# Reading a minibinder interface on a VOC family protein

A phenylalanine sits on a helix of the target, a VOC family protein from Pseudomonadota, with an alanine beside it and acidic glutamates close by. This mix of greasy and charged side chains was the site for a 65-residue minibinder. Every structure and outcome here was computed rather than measured, so statements about binding are in silico predictions.

Target sequence: MSFVRGIEHIALTVPNIEEAEAFFIQAFDAEVLYRTLPKSADDQSGEQVGPINGMPHDNAQRAISMLRMGTGANLELIEVASPTGEPANISTLGPTHFSIVVDDIQAAGRAIRQAGGTMFDGPQECSGAESGPGNQLWFCHTPWKSLIEILQLPSEMTYREGATKTRYIPPASEQDANTPSSR

Starting binder: MRYRVLEQLSDEELEAILDSEFFKKLPDAEEWKNDPESLNTVLRIVARRYYAERGDEDWERFRPR

Here is the predicted structure of the unmutated complex.
């Protein structure tokens, strides 16, 4: 039996924490829960934190915010002193994107554009096991080119024979998320 | 080079945006409005959102690059 309860958050390195907070608040109605490292605080150098999290010796974490969107999991934003490389694209090894479930994909696309994001071609109908009436996906870039997928998933999916779990979909409201029957 | 939104707003436009729900929902709204660097940074997002909600084509002038 597994002791795992799920993915608790994803972290996103950003070039500017204030811009990133503003983007997620405006595009996705995100809420900043707390900041583990306020921008007003001293940087935490790779010498200090590298043994803990692998921060390179010649870099630093400069600001860190924890956000929540809707009823879903957490998003951690990390501004570093010396951002390196290009944001991941779909072909980059490692995490390339994360996905946000929305109730209305067209409204979400408008909100993303209005907050400074850009949308790829779409929305696209989901296919194969994920197909169903209204199931759609749509990729976007944040203003700093991080890759995000938005999902509208009103219909059930088809699972492999022998699956014992269904795909986790964040509940529609805080009321549903906080009921004892949900855990 | 960062886009300088703050220099393109009249005092009246700036005041309206700062009074809006879009700006006020930022967690550090009071601190950020008094710091020109922070303010210009968040206005690239917030001003665009403000004008777009009003249906005003001016929101295109705040397009990030």

In the starting model, the binder's fifth helix lay across the site. Its I45 touched that phenylalanine, target F23, while its R48 and R49 reached a second target helix around Q114. Each variant below was made from the best design at that point, called the parent, and compared with it.

## 1. R49V

The substitution R49V underperformed the starting design in silico by a wide margin. Binder R49 had rested against target Q26 and hydrogen-bonded to target Q114, including through the backbone. With valine there, the binder could not be placed reliably, leaving no new contacts to inspect. Losing the long polar side chain may have removed an anchor that this particular parent needed.

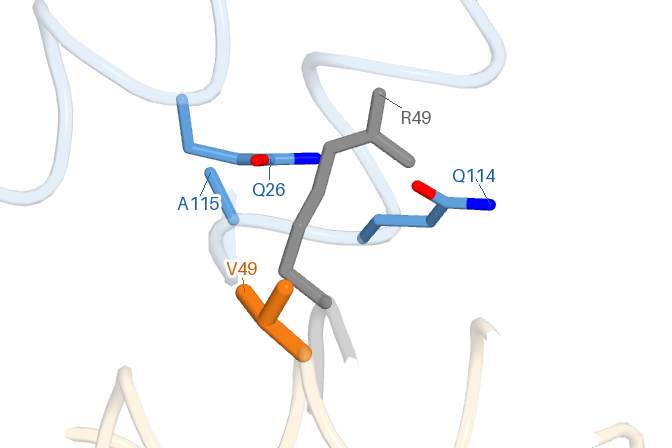
Binder R49V near target Q26, Q114 and A115, with the old side chain in gray, the new one in orange and target residues in blue. Throughout, dashed lines are the polar contacts of just the one model drawn; the description keeps to bonds found in a majority of the models.

## 2. R48F

With R48F, the design was expected to be a weaker binder. Binder R48 had lain against target Q114 and G116 and donated a hydrogen bond to the backbone of target R113. Phenylalanine kept the packing, and binder I45 gained a contact with target P143, but the ring had no donor to offer. The missing hydrogen bond was the likely cost.

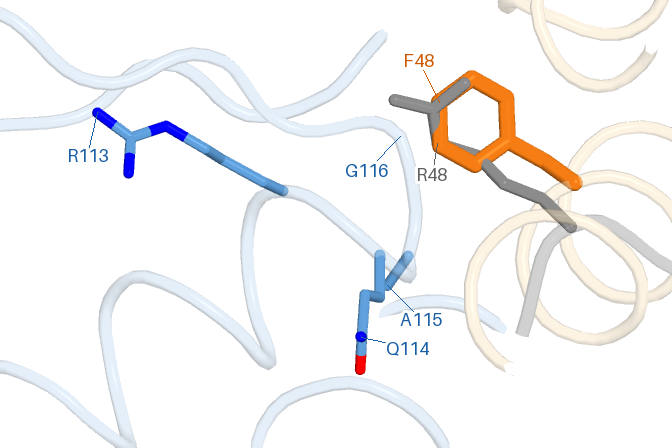
Binder R48F beside target R113, Q114, A115 and G116.

## 3. I45W

I45W badly underperformed in silico. Binder I45 had occupied the middle of the site, touching target E19, A22, F23, Q26 and A115. The tryptophan variant gave no trustworthy bound arrangement, plausibly because its large double ring could not fit where the two target helices met the binder.

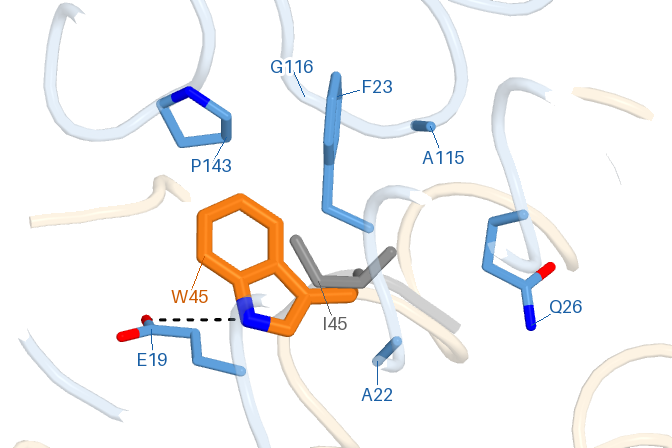
Binder I45W among target E19, A22, F23, Q26, A115, G116 and P143.

## 4. F22Q

F22Q outperformed the starting design in silico and became the parent. On the binder's third helix, F22 had leaned on target Q26 and formed a backbone hydrogen bond with it. Glutamine kept the bond and gave up the packing.

The new contacts lay elsewhere. Binder R49 reached target A111, and the binder's last residue, R65, formed a salt bridge with target E19 and settled against target P143. A small shift in how the binder sat may therefore have mattered more than anything the glutamine touched.

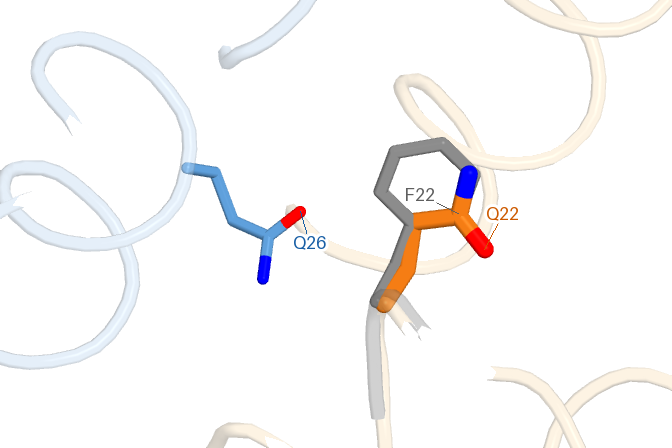
Binder F22Q next to target Q26.

## 5. R4P/W32Y

The pair R4P/W32Y was expected to give a stronger binder, and both substitutions were carried forward. Position 4, in the binder's first helix, had no lasting contact with the target as either arginine or proline. In the fourth helix, W32 had both touched and hydrogen-bonded to target E18, whereas tyrosine only touched it. Binder R49 also gained packing against target Q114.

These contacts did not clearly explain the gain, and neither substitution was tested alone, so neither could take the credit.

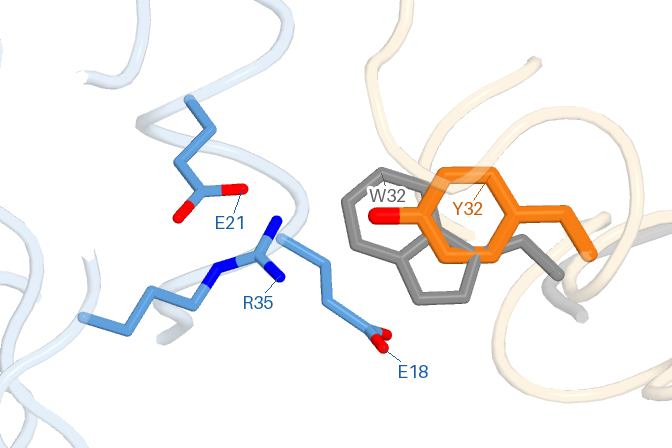
Binder W32Y with target E18, E21 and R35.

## 6. R49V

Made on the parent carrying R4P/F22Q/W32Y, R49V outperformed it in silico and was kept. Valine gave up the arginine's hydrogen bonds to target Q114 and its contact with target A111, and nestled against target Q26, Q114 and A115. Next door, binder R48 traded its packing on target Q114 for a hydrogen bond to that residue's backbone.

The same substitution had been heavily penalized in the first variant. Perhaps the intervening changes had steadied the binder enough for a compact nonpolar side chain to serve here, with R48 taking over the polar role.

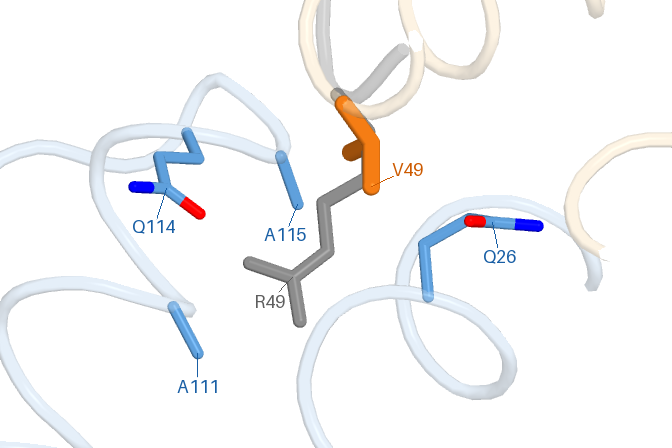
Binder R49V with target Q26, A111, Q114 and A115.

## 7. D28I/V49M

A much weaker binder was predicted for D28I/V49M. In the parent, the binder's loop residue D28 formed a salt bridge with target R35, although it also lay near the like-charged target E21. Binder V49 fitted against target Q26, Q114 and A115.

The variant had no dependable placement on the target. Isoleucine could not form the salt bridge, and the longer methionine may have crowded its neighbors, but the two effects could not be separated.

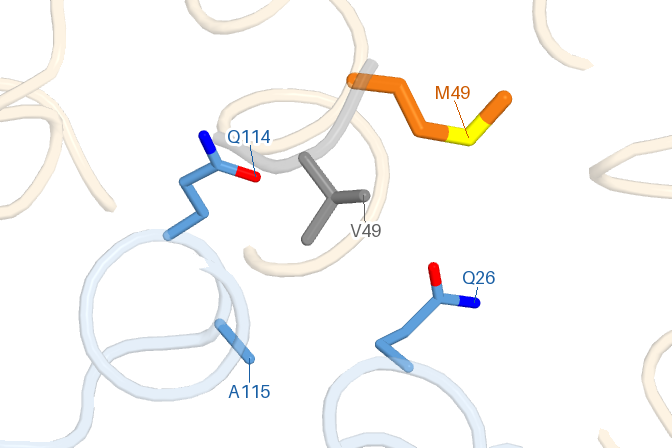
Binder V49M near target Q26, Q114 and A115, with the variant laid onto the parent's pose.

## 8. I45W

On the current parent, I45W underperformed severely in silico. Tryptophan hydrogen-bonded to target E19 and lay against target A115, G116 and P143, abandoning the isoleucine's contacts with target A22, F23 and Q26. Binder R48 lost its packing on target G116, and binder W59, a loop residue, came away from target R113 and Q114. The bulky ring seemed to find room only by disturbing the surrounding interface.

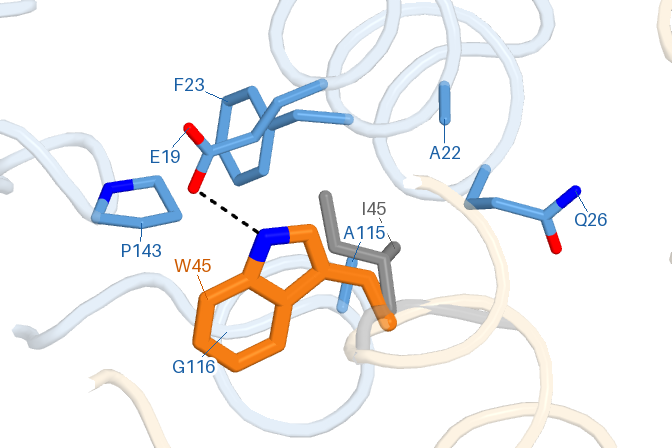
Binder I45W surrounded by target E19, A22, F23, Q26, A115, G116 and P143.

## 9. Y32D

The Y32D variant was expected to be a far weaker binder than the parent. Binder Y32 had rested on target E18. Aspartate touched target K39 instead and put a negative charge close to E18, itself negative.

Binder E30 picked up a salt bridge with target R35 and a contact with target P38, while binder D28 lost its own bridge to R35 and binder I45 lost touch with target E19. Charge repulsion, together with the loss of the ring, probably drove this rearrangement.

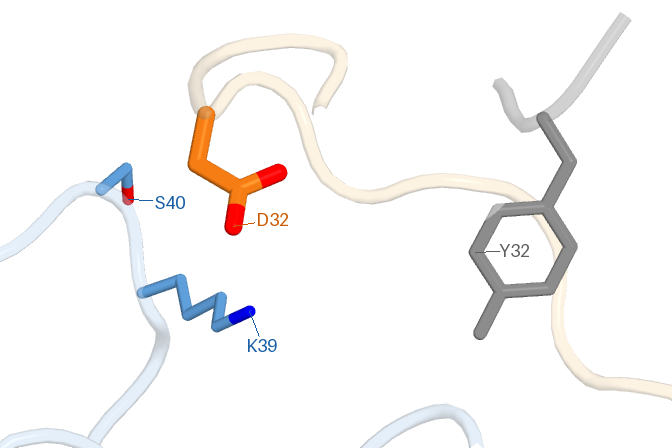
Binder Y32D near target K39 and S40, with the parent binder laid onto the new pose.

## 10. S38Q/A52S

In silico, S38Q/A52S underperformed the parent. Both positions lay on the binder's fifth helix. S38 had hydrogen-bonded to target E18, and the longer glutamine merely rested against it. At position 52, serine touched target Q114 as alanine had. Farther off, binder L26 lost target I25 and binder W59 lost target R113. The lost hydrogen bond was a reasonable suspect, though a contribution from A52S could not be excluded.

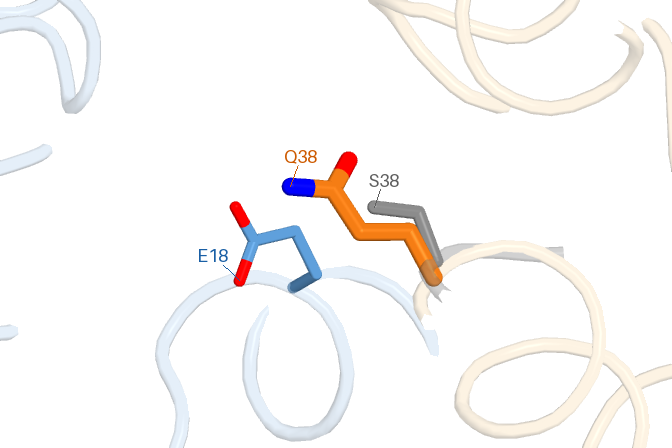
Binder S38Q beside target E18.

## 11. R48K

R48K gave what was expected to be a weaker binder. In this parent, binder R48 hydrogen-bonded to the backbones of target R113 and Q114 and lay against target G116. Lysine only grazed Q114 and G116. Binder W59 also lost target R113 and Q114, and binder P64 lost target G116.

Positive charge alone was apparently not enough. Arginine's flat guanidinium group can donate to neighboring backbone carbonyls at the end of a helix, and neither lysine nor the earlier phenylalanine reproduced its bonding.

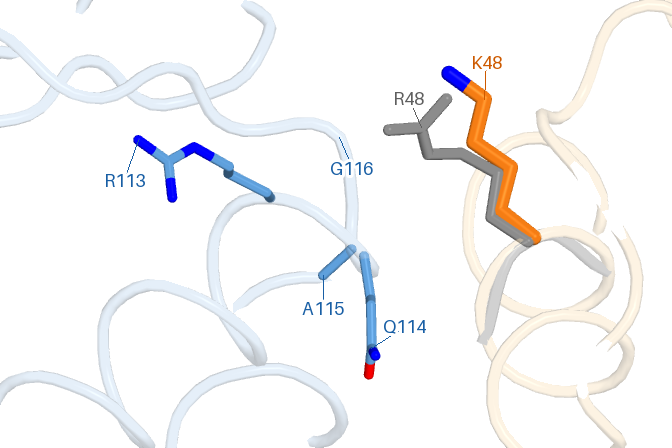
Binder R48K alongside target R113, Q114, A115 and G116.

## 12. Q22E/E37A

Q22E/E37A performed about level with the parent in silico and was not carried forward. Glutamate at binder position 22 kept the backbone hydrogen bond to target Q26, as might be expected of a bond made through the main chain. Binder position 37 made no persistent target contact before or after. The unchanged contacts fitted the unchanged outcome.

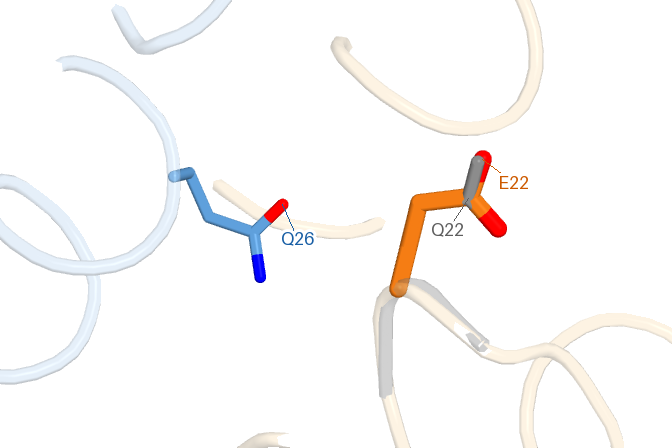
Binder Q22E next to target Q26.

## 13. I45F/W59L

Combining I45F and W59L produced a variant that greatly underperformed in silico. Phenylalanine at binder position 45 still touched target E19, A22 and F23, but it reached target P143 in place of Q26 and A115. Leucine at binder position 59 did not maintain the tryptophan's contacts with target R113 and Q114, and binder V46 lost target Q26.

Crowding at position 45 would match the I45W results, but the loss of W59 could also have been responsible.

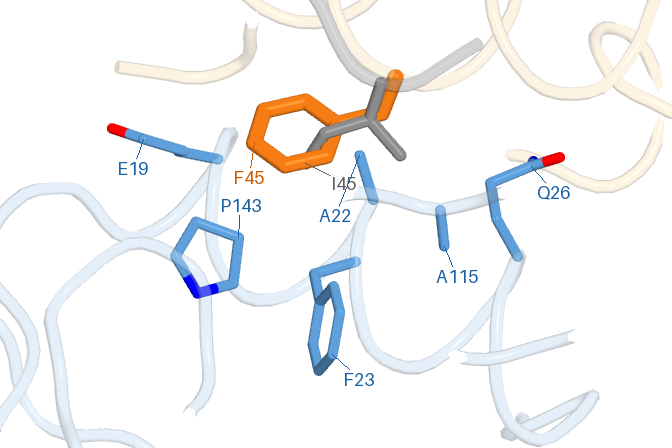
Binder I45F among target E19, A22, F23, Q26, A115 and P143.

## 14. L26T

L26T was predicted to make a weaker binder. From a binder loop, L26 had covered the nonpolar target residues A22 and I25. Threonine, shorter and more polar, made no stable contact. Binder P27 picked up target I25, but binder V42 lost target A22. This small greasy patch seemed to favor leucine's reach and hydrophobicity.

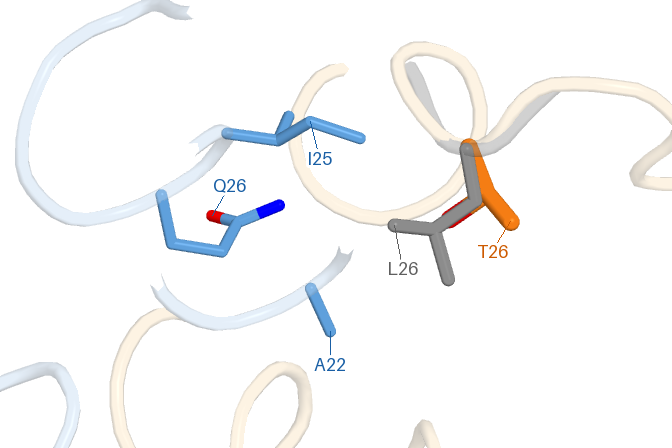
Binder L26T near target A22, I25 and Q26.

## 15. I45A

I45A roughly matched the parent in silico, and the parent was retained. Alanine kept only target A115 from the isoleucine's broad set of contacts, and binder V49 lost target Q26. The contacts did not explain why so much packing could go at so little cost. Alongside the aromatic variants, the result suggested that this position tolerated a gap much better than extra bulk.

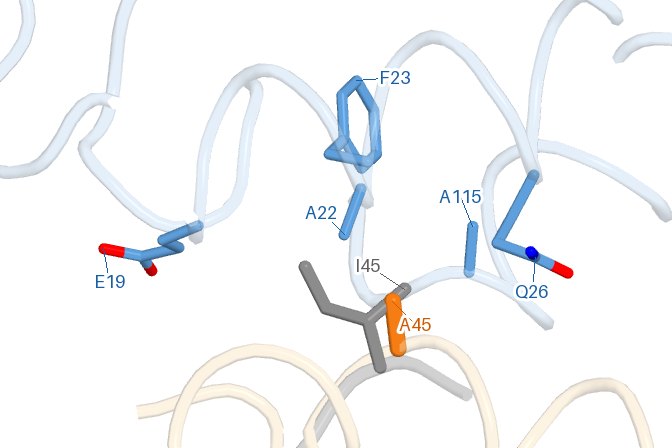
Binder I45A with target E19, A22, F23, Q26 and A115.

## The best design and what the target favors

The best design was variant 6, which carried R4P/F22Q/W32Y/R49V and was expected to be a far stronger binder than the start. Its interface was modelled with confidence.

Final binder: MRYPVLEQLSDEELEAILDSEQFKKLPDAEEYKNDPESLNTVLRIVARVYYAERGDEDWERFRPR

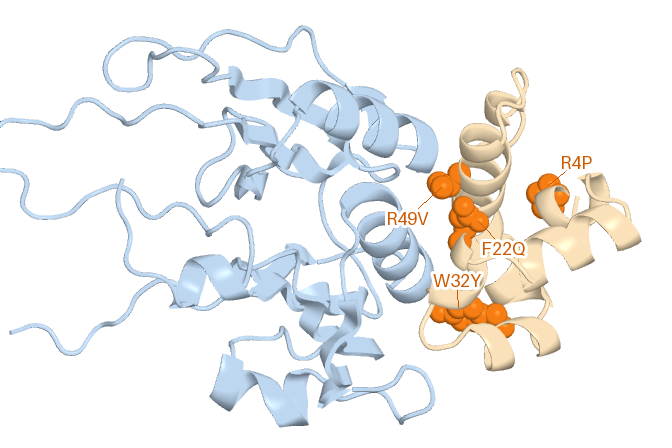
The whole final complex, with the target in pale blue, the binder in pale orange and the side chains that differ from the start as orange spheres.

The predictions favored a binder helix with compact nonpolar side chains facing target A22, F23, Q26 and A115. Isoleucine or alanine served at binder position 45. Valine was preferred at position 49, but only once R4P/F22Q/W32Y was in place. Beside this core, the models favored arginine at binder position 48, bonded to the backbone of target R113 and Q114, and leucine at binder position 26, covering target A22 and I25.

Around the rim, glutamine was preferred to phenylalanine at binder position 22. The best design met target E18 with an aromatic ring at binder position 32 and a serine hydrogen bond from position 38. It also paired binder D28 with target R35 and laid binder W59 against target R113 and Q114, although S38, D28 and W59 were only ever changed alongside another residue.

The predictions argued against large rings at binder position 45, a negative charge at position 32, a short polar side chain at position 26, and any exchange at position 48 that gave up the arginine's hydrogen bonds to the target backbone.